Designing a nanobody against a DUF4304 domain-containing protein

The target is a DUF4304 domain-containing protein from uncultured Campylobacter sp.: MKAKFDELIAQVKPLFKDNGFTKNGLNFYKNTPKFIYVVNLQKSSGNTAFETRFYVNCGIYGAFIDTATGKETVSKPKEYECHFRDRISSIIDSKAAYYEINENTDTAVPCKNLSSDLKAAFRFFDEIKTER

The starting nanobody, numbered sequentially along its chain, is: QVQLQESGGGLVQAGGSLRLSCAASAATYYFTSVGWYRQAPGKERAAAAAAIILFFYYAADSVKGRFTISRDNAKNTVYLQMNSLKPEDTAVYYCAANGDPPRFSKYWGQGTQVTVSS

The predicted pose of the binder on its target:
Amino acid sequence: MKAKFDELIAQVKPLFKDNGFTKNGLNFYKNTPKFIYVVNLQKSSGNTAFETRFYVNCGIYGAFIDTATGKETVSKPKEYECHFRDRISSIIDSKAAYYEINENTDTAVPCKNLSSDLKAAFRFFDEIKTER
Amino acid sequence: QVQLQESGGGLVQAGGSLRLSCAASAATYYFTSVGWYRQAPGKERAAAAAAIILFFYYAADSVKGRFTISRDNAKNTVYLQMNSLKPEDTAVYYCAANGDPPRFSKYWGQGTQVTVSS
């Protein structure tokens, strides 16, 4: 495990907490009456000892949707269990399709970039409307 | 194998309307969500409108009040009604859908060009 990635996660965690998310591993959940919003940090399978690349996946899960279709509900859905799911870069006006850090990275820089993108994603979630 | 097919694009004058269609190639496929995305020349592809089928909607600020998403379940088709079109709406429009969880990722169409002339 690269200490730089863990350092970056520690730096963005307060932003998630301040916006009503709780952390479980690399998954962040925000529960509302109708939906669970999911943000997942997915490490690339091609990472090396010198570089960590990761993606940010966003999901929207509605337990009432599963109930309406006769499925069992999930309390901590994976992003792929969500009824809407996409990479953060497809949802917001992001400059990057992925994020990278290495052993020489000043984590404050990727933290600022990721935080800006997360704030935009949180606005996207806040704009989700029920009914029609 | 499921494929999405967009149609309904074309050239229209500013203030006009178009309706885009997104049809699945297989009648048994069921979408849990559908989104319309657009990509203007020299720009990144971005969400224009999205819906979880029958339960909620999203529209980007730039298209709110002008674009409406709807569905015909019998035809397994989703529509994007675009009204009061502006030159800024000129883009390739893509339909994308999430299939029934948990296995399927996102399916994309090949895109349809919308050109709005002033």
């Amino acid at each position: 495990m690269k200490a730089k990635f863990d350092e970056l996660i520690a730096q963005v965690k307060p932003l998630f907490k301040d916006n009503g998310f709780t952390k479980n591993g690399l998954n962040f959940y925000k529960n509302t009456p109708k939906f669970i919003y999911v943000v997942n940090l997915q490490k690339s399978s091609g990472n090396t000892a010198f570089e960590t690349r990761f993606y940010v996946n966003c999901g929207i899960y509605g337990a009432f949707i599963d109930t309406a279709t006769g499925k069992e509900t999930v309390s901590k859905p994976k992003e792929y269990e969500c009824h809407f799911r996409d990479r953060i870069s497809s949802i917001i006006d992001s400059k990057a399709a992925y994020y990278e850090i290495n052993e020489n990275t000043d984590t404050a820089v990727p933290c600022k970039n990721l935080s800006s993108d997360l704030k935009a994603a949180f606005r996207f979630f806040d704009e989700i409307k029920t009914e029609r | 194998q499921v494929q999405l097919q967009e149609s309904g694009g074309g050239l229209v004058q500013a203030g006009g309307s178009l309706r885009l269609s997104c049809a699945a190639s297989a009648a048994t496929y069921y979408f849990t969500s559908v989104g319309w995305y657009r990509q203007a020349p020299g720009k990144e592809r971005a969400a224009a409108a999205a819906a979880i089928i029958l339960f909620f909607y999203y529209a980007a600020d730039s298209v709110k009040g002008r674009f409406t998403i709807s569905r015909d379940n019998a035809k397994n088709t989703v529509y994007l009604q675009m009204n009061s079109l502006k030159p800024e709406d000129t883009a390739v429009y893509y339909c994308a859908a999430n299939g029934d969880p948990p296995r399927f990722s996102k399916y994309w169409g090949q895109g349809t060009q919308v050109t709005v002339s002033s």

All structures and binding changes here are computational predictions rather than measurements.

Binder F55 lies against target F64 and I65 and shares a backbone hydrogen bond with E131, while binder P101 touches target E81. Is the F55L, P101I variant predicted to at least match the starting design?

Result: No, it falls short, so the start remains the current lead. No reliable pose emerges to show which swap is responsible.

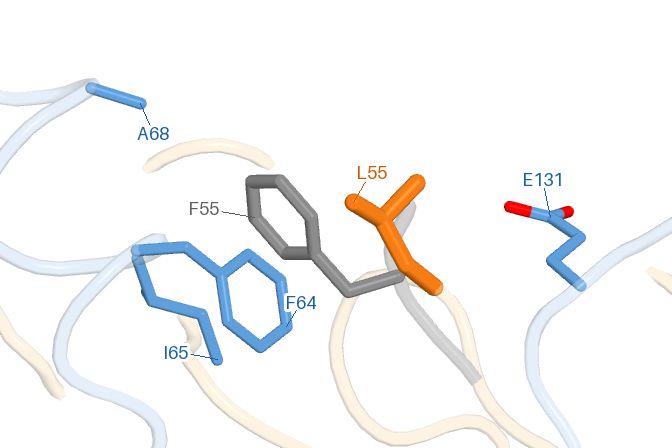
F55L near target F64, I65 and E131, with the old side chain gray, the new one orange and target residues blue. Each close-up shows one of several predicted models, with close polar atoms joined by dashes; the text counts only contacts that most of the models share.

Next to F55, binder F56 rests on target F35, I60 and I128. Should the F55D, F56R variant be expected to bind worse than the current lead?

Result: No, it is expected to bind better, and both swaps carry forward. In a shifted pose, binder D55 and R56 form salt bridges with target K34 and E131 respectively. R56 also lies along target F35, I128 and K129, and binder A48 gains a backbone hydrogen bond with target S90. These gains may outweigh R56's closeness to the positive target K34.

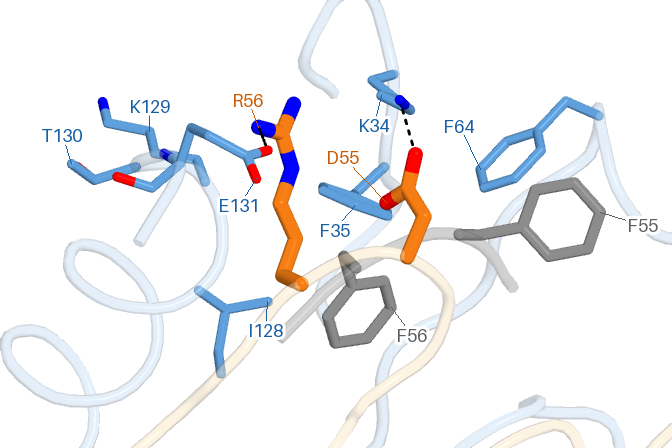
F55D and F56R near target K34, F35, I128 and E131.

Binder I53 sits among target F84, F124 and I128. Binder F104 covers target C82, H83 and F84, its backbone bonding to R85. Do I53F and F104K make the modelled binder less effective?

Result: Yes, far less effective, with no dependable pose. Phenylalanine may crowd its site, or lysine may suit a partly nonpolar surface poorly.

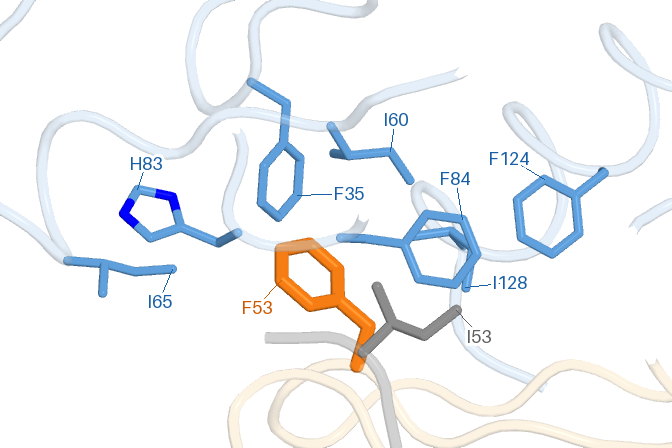
I53F near target F84, F124 and I128.

Binder S33 touches target F84, and binder R56 pairs with target E131. Does the S33T, R56F variant show enhanced predicted affinity over the current lead?

Result: No, greatly diminished. The binder cannot be placed with confidence, so the removed salt bridge and threonine's extra methyl are only possible causes.

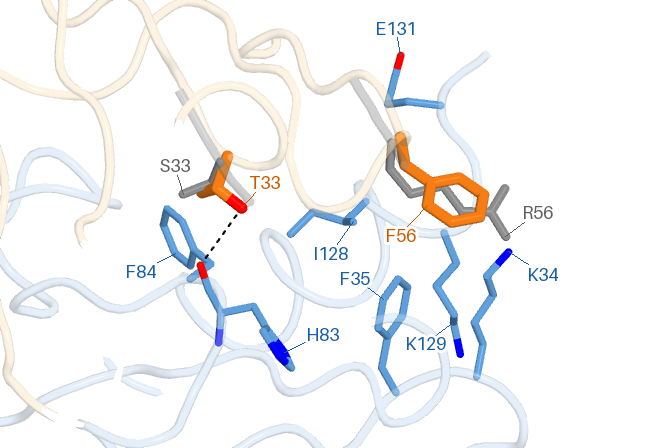
S33T and R56F near target F35, F84 and E131.

Binder Y57 leans on target R132, while binder N98 only grazes target H83, F84 and R85. Does the Y57S, N98Q variant retain less computed affinity than the current lead?

Result: No, it holds more and becomes the current lead. Binder S57 has no lasting contact, but Q98 meets target F84 and hydrogen-bonds to the R85 backbone, plausibly through its longer reach. Binder R45 gains hydrogen bonds to target S89 and S94, while binder D55 loses its salt bridge. Neither swap can be credited alone.

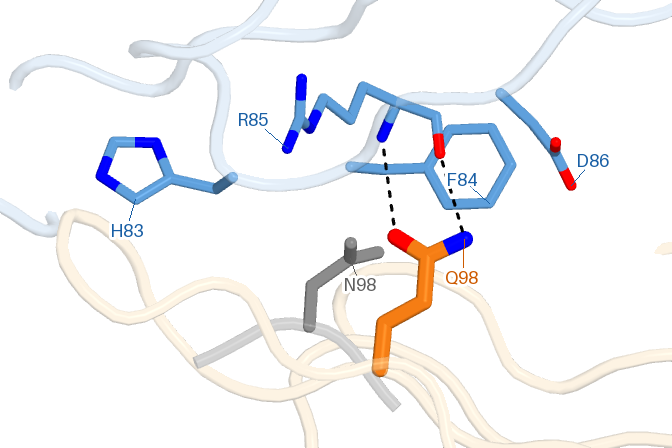
N98Q near target H83, F84 and R85.

Binder L54 nestles against target F35, I60, H83 and F84. Binder P101 touches target E81 and H83, its backbone bonding to K71. Is the L54V, P101R variant predicted to be at least as good as the current lead?

Result: No, it falls far short. Binder V54 contacts target F35, F64 and I65, while binder R101 finds no stable partner and R103 approaches the like-charged target K71. Altered packing and repulsion may both contribute.

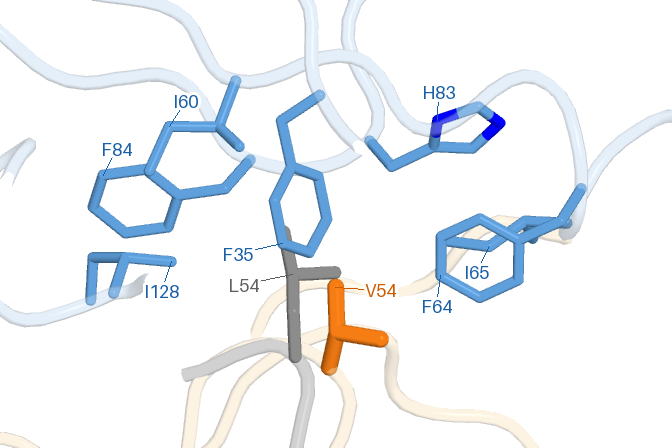
L54V near target F35, I60, F64 and I65.

Binder I53 and L54 both touch target F84, within a largely hydrophobic patch. Should the I53Y, L54Y variant be expected to bind worse than the current lead?

Result: Yes, far worse. No trustworthy pose is found; two bulky rings with polar tips may not fit here.

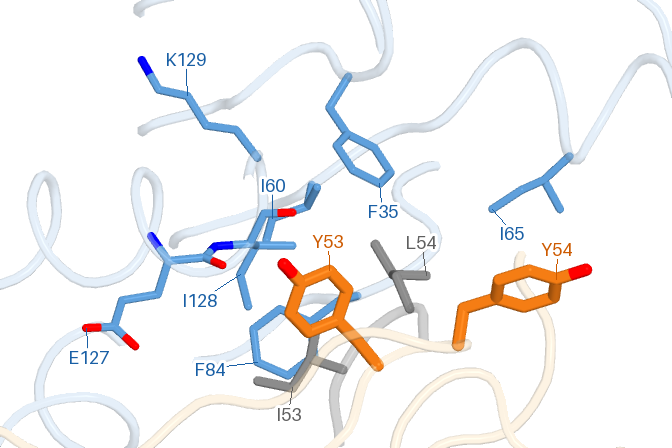
I53Y and L54Y laid onto the earlier pose, near target F35, I60 and F84.

Binder Y58 rests on target F124 and E127, and binder L54 on the patch around target F35. Do L54T and Y58K render the binder less effective in the model?

Result: Yes, much less effective, and its placement is uncertain. Both swaps put more polar groups by nonpolar surfaces, a likely cost.

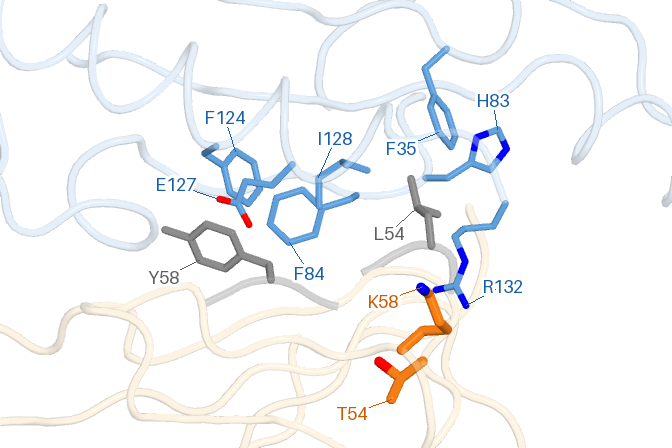
L54T and Y58K laid onto the earlier pose, near target F35, F124 and E127.

Binder F104 now lies against target R85, with binder L54 still on its hydrophobic patch. Does the L54D, F104P variant show enhanced predicted affinity?

Result: No, sharply diminished. Binder P104 still touches target R85, but binder D54 sits against target F64 and I65, where its charge is probably poorly accommodated.

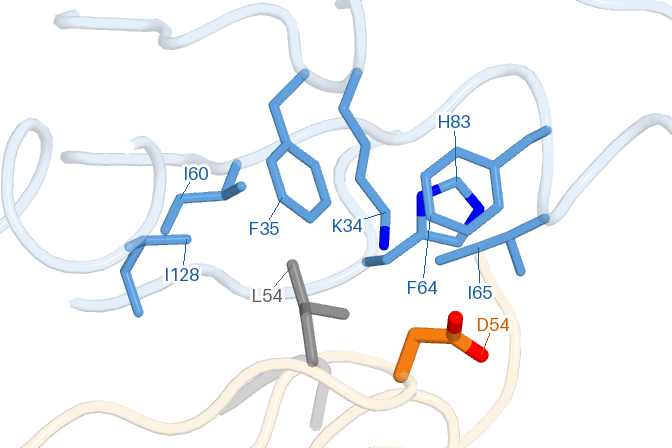
L54D near target F35, F64 and I65.

Binder L54 and P101 both count target H83 among their contacts. Does the L54Q, P101I variant retain less modelled affinity than the current lead?

Result: Yes, far less. There is no reliable pose to interpret, though glutamine's polar amide may be a poor substitute for leucine.

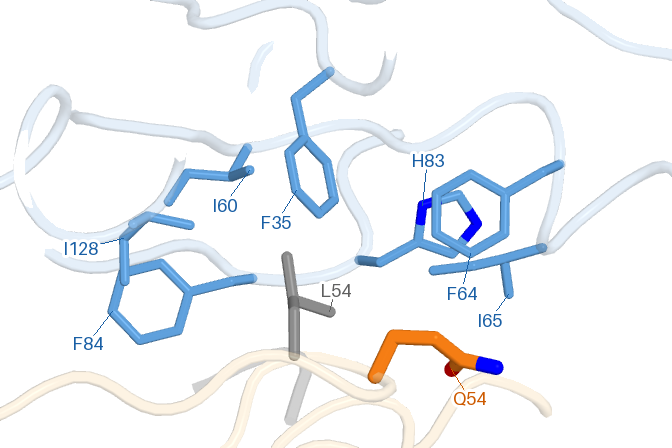
L54Q near target F35, I60 and F84.

Binder S33 and F104 touch target F84 and R85 respectively. With the current lead as the bar, is the S33I, F104P variant predicted to clear it?

Result: No, it misses widely. Both contacts persist, but binder Q98 leaves target F84 and binder D100 loses its salt bridge with target K71. Proline or the larger isoleucine may disturb the binder's CDR3 loop.

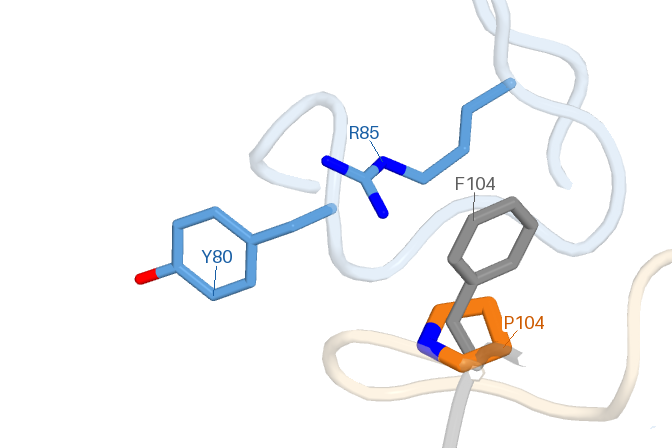
F104P near target Y80 and R85.

The ring of binder Y58 meets target F124 and E127, and that of binder F104 meets target R85. Should the Y58M, F104L variant be expected to bind worse?

Result: Yes, far worse than the current lead. Binder M58 keeps only target F124, binder L104 keeps target R85, and binder D100 again loses its salt bridge. Hydrophobicity alone apparently cannot replace a ring at one or both positions.

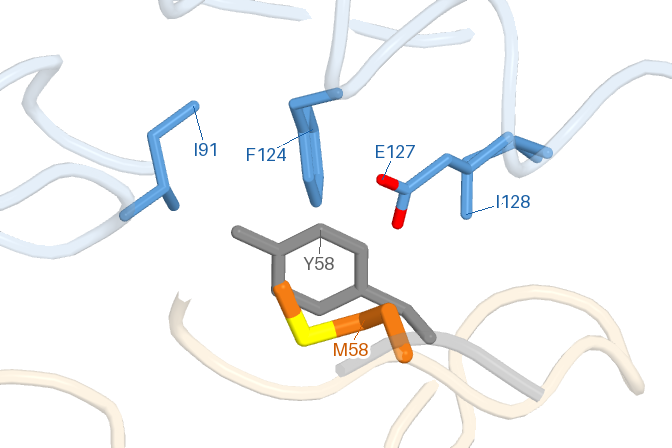
Y58M near target F124 and E127.

Binder S57 has no consistent partner, whereas P101 contacts target K71, E81 and H83. Do S57A and P101A make the modelled binder less effective?

Result: No, about equally effective, and the current lead stays. Neither alanine holds a contact, suggesting that proline's contacts contribute little.

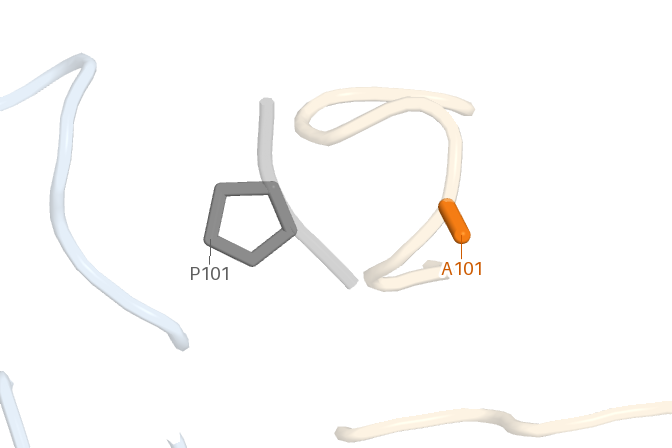
P101A, with the old binder laid onto the new pose.

Binder L54 touches nonpolar target F35 and I60, and binder P101 the acidic target E81. Does the L54D, P101D variant show enhanced computed affinity?

Result: No, heavily diminished, with no convincing pose. One aspartate may be stranded on a hydrophobic surface and the other repelled by target E81.

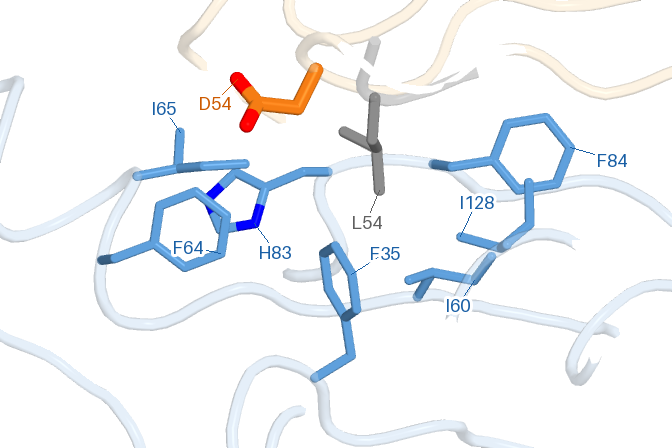
L54D near target F35, I60 and F84.

Binder L54 reaches target F35, I60, H83 and F84, and binder F104 reaches target R85. Does the L54T, F104A variant retain less predicted affinity?

Result: Yes, much less. Binder T54 touches only target F35 and I65, and binder A104 offers just a backbone hydrogen bond to target R85. Both probably bury less nonpolar surface.

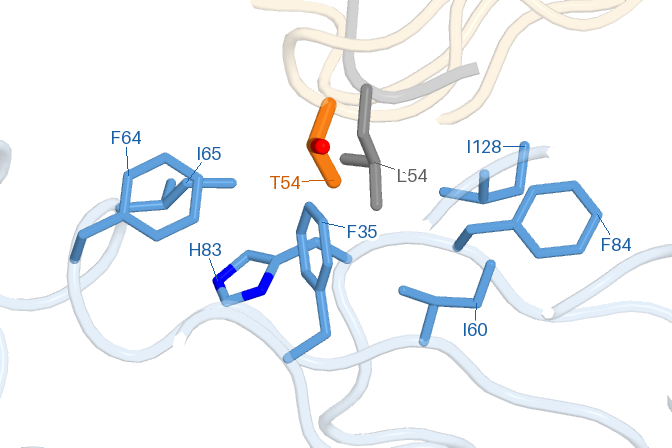
L54T near target F35, I60 and I65.

Binder R56 touches target I128 and bonds to the T130 backbone, close to the positive K34. Binder Y58 rests on target F124 and E127. Is the R56Y, Y58F variant predicted to at least equal the current lead?

Result: Yes, it surpasses it, and both swaps are kept. The pose shifts, bringing binder Y56 against target K34, F35, F64 and E127, and binder F58 among target F35, Y37, I60, F124, F125 and E127. Relieved repulsion at 56 and easier burial without a hydroxyl at 58 may both help.

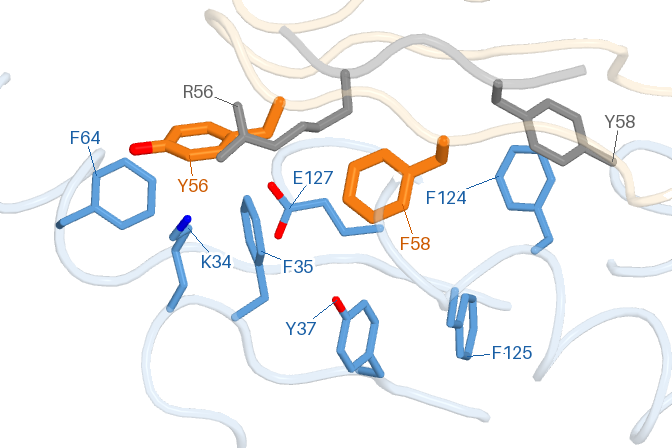
R56Y and Y58F near target K34, F35, Y37 and F124.

Binder K106 forms a salt bridge with target D86 and bonds to the R85 backbone. Binder P101 still contacts target K71, E81 and H83. Should the P101Q, K106N variant be expected to bind worse?

Result: Yes, worse than the current lead. The pose moves, binder Q101 merely brushes target T69 and K71, and binder N106 holds no contact. Since alanine was tolerated at 101, losing the lysine is the likelier cause.

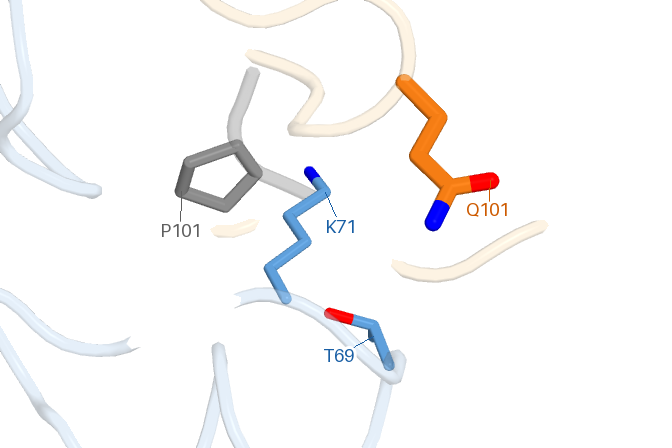
P101Q near target T69 and K71, with the old binder laid onto the new pose.

The best design carries F55D, F56Y, Y57S, Y58F and N98Q, and is predicted to bind far better than the start, with a confidently modelled interface: QVQLQESGGGLVQAGGSLRLSCAASAATYYFTSVGWYRQAPGKERAAAAAAIILDYSFAADSVKGRFTISRDNAKNTVYLQMNSLKPEDTAVYYCAAQGDPPRFSKYWGQGTQVTVSS

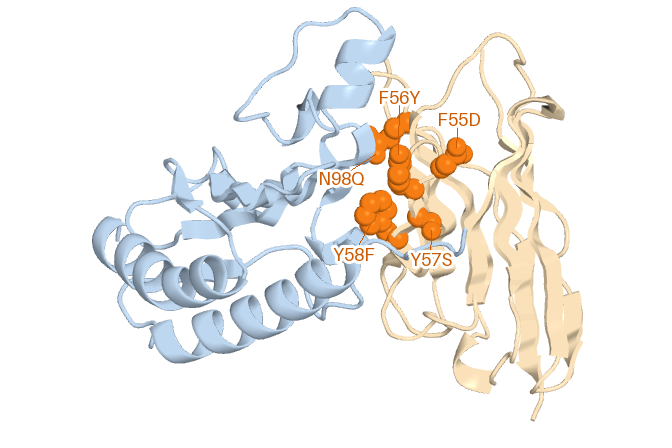
The final complex, with the target pale blue, the binder pale orange and side chains that differ from the start as orange spheres.

The predictions favor a binder whose CDR2 covers the target's hydrophobic patch of F35, I60, F64, I65, F84 and F124, using aliphatic I53 and L54 and aromatic Y56 and F58. Around this, they favor polar anchors: binder S33 and Q98 bonding to the backbones of target H83 and R85, and positive binder K106 pairing with target D86. The binder's framework adds salt bridges from K43 and D61 to target D93 and R123.

Binder positions 57 and 101 appear to tolerate alanine. The predictions discourage replacing L54, especially with polar or charged residues, enlarging S33 or I53, and giving up the rings at 58 and 104 or the charge at 106. Because the swaps came in pairs, each single-position preference remains an inference.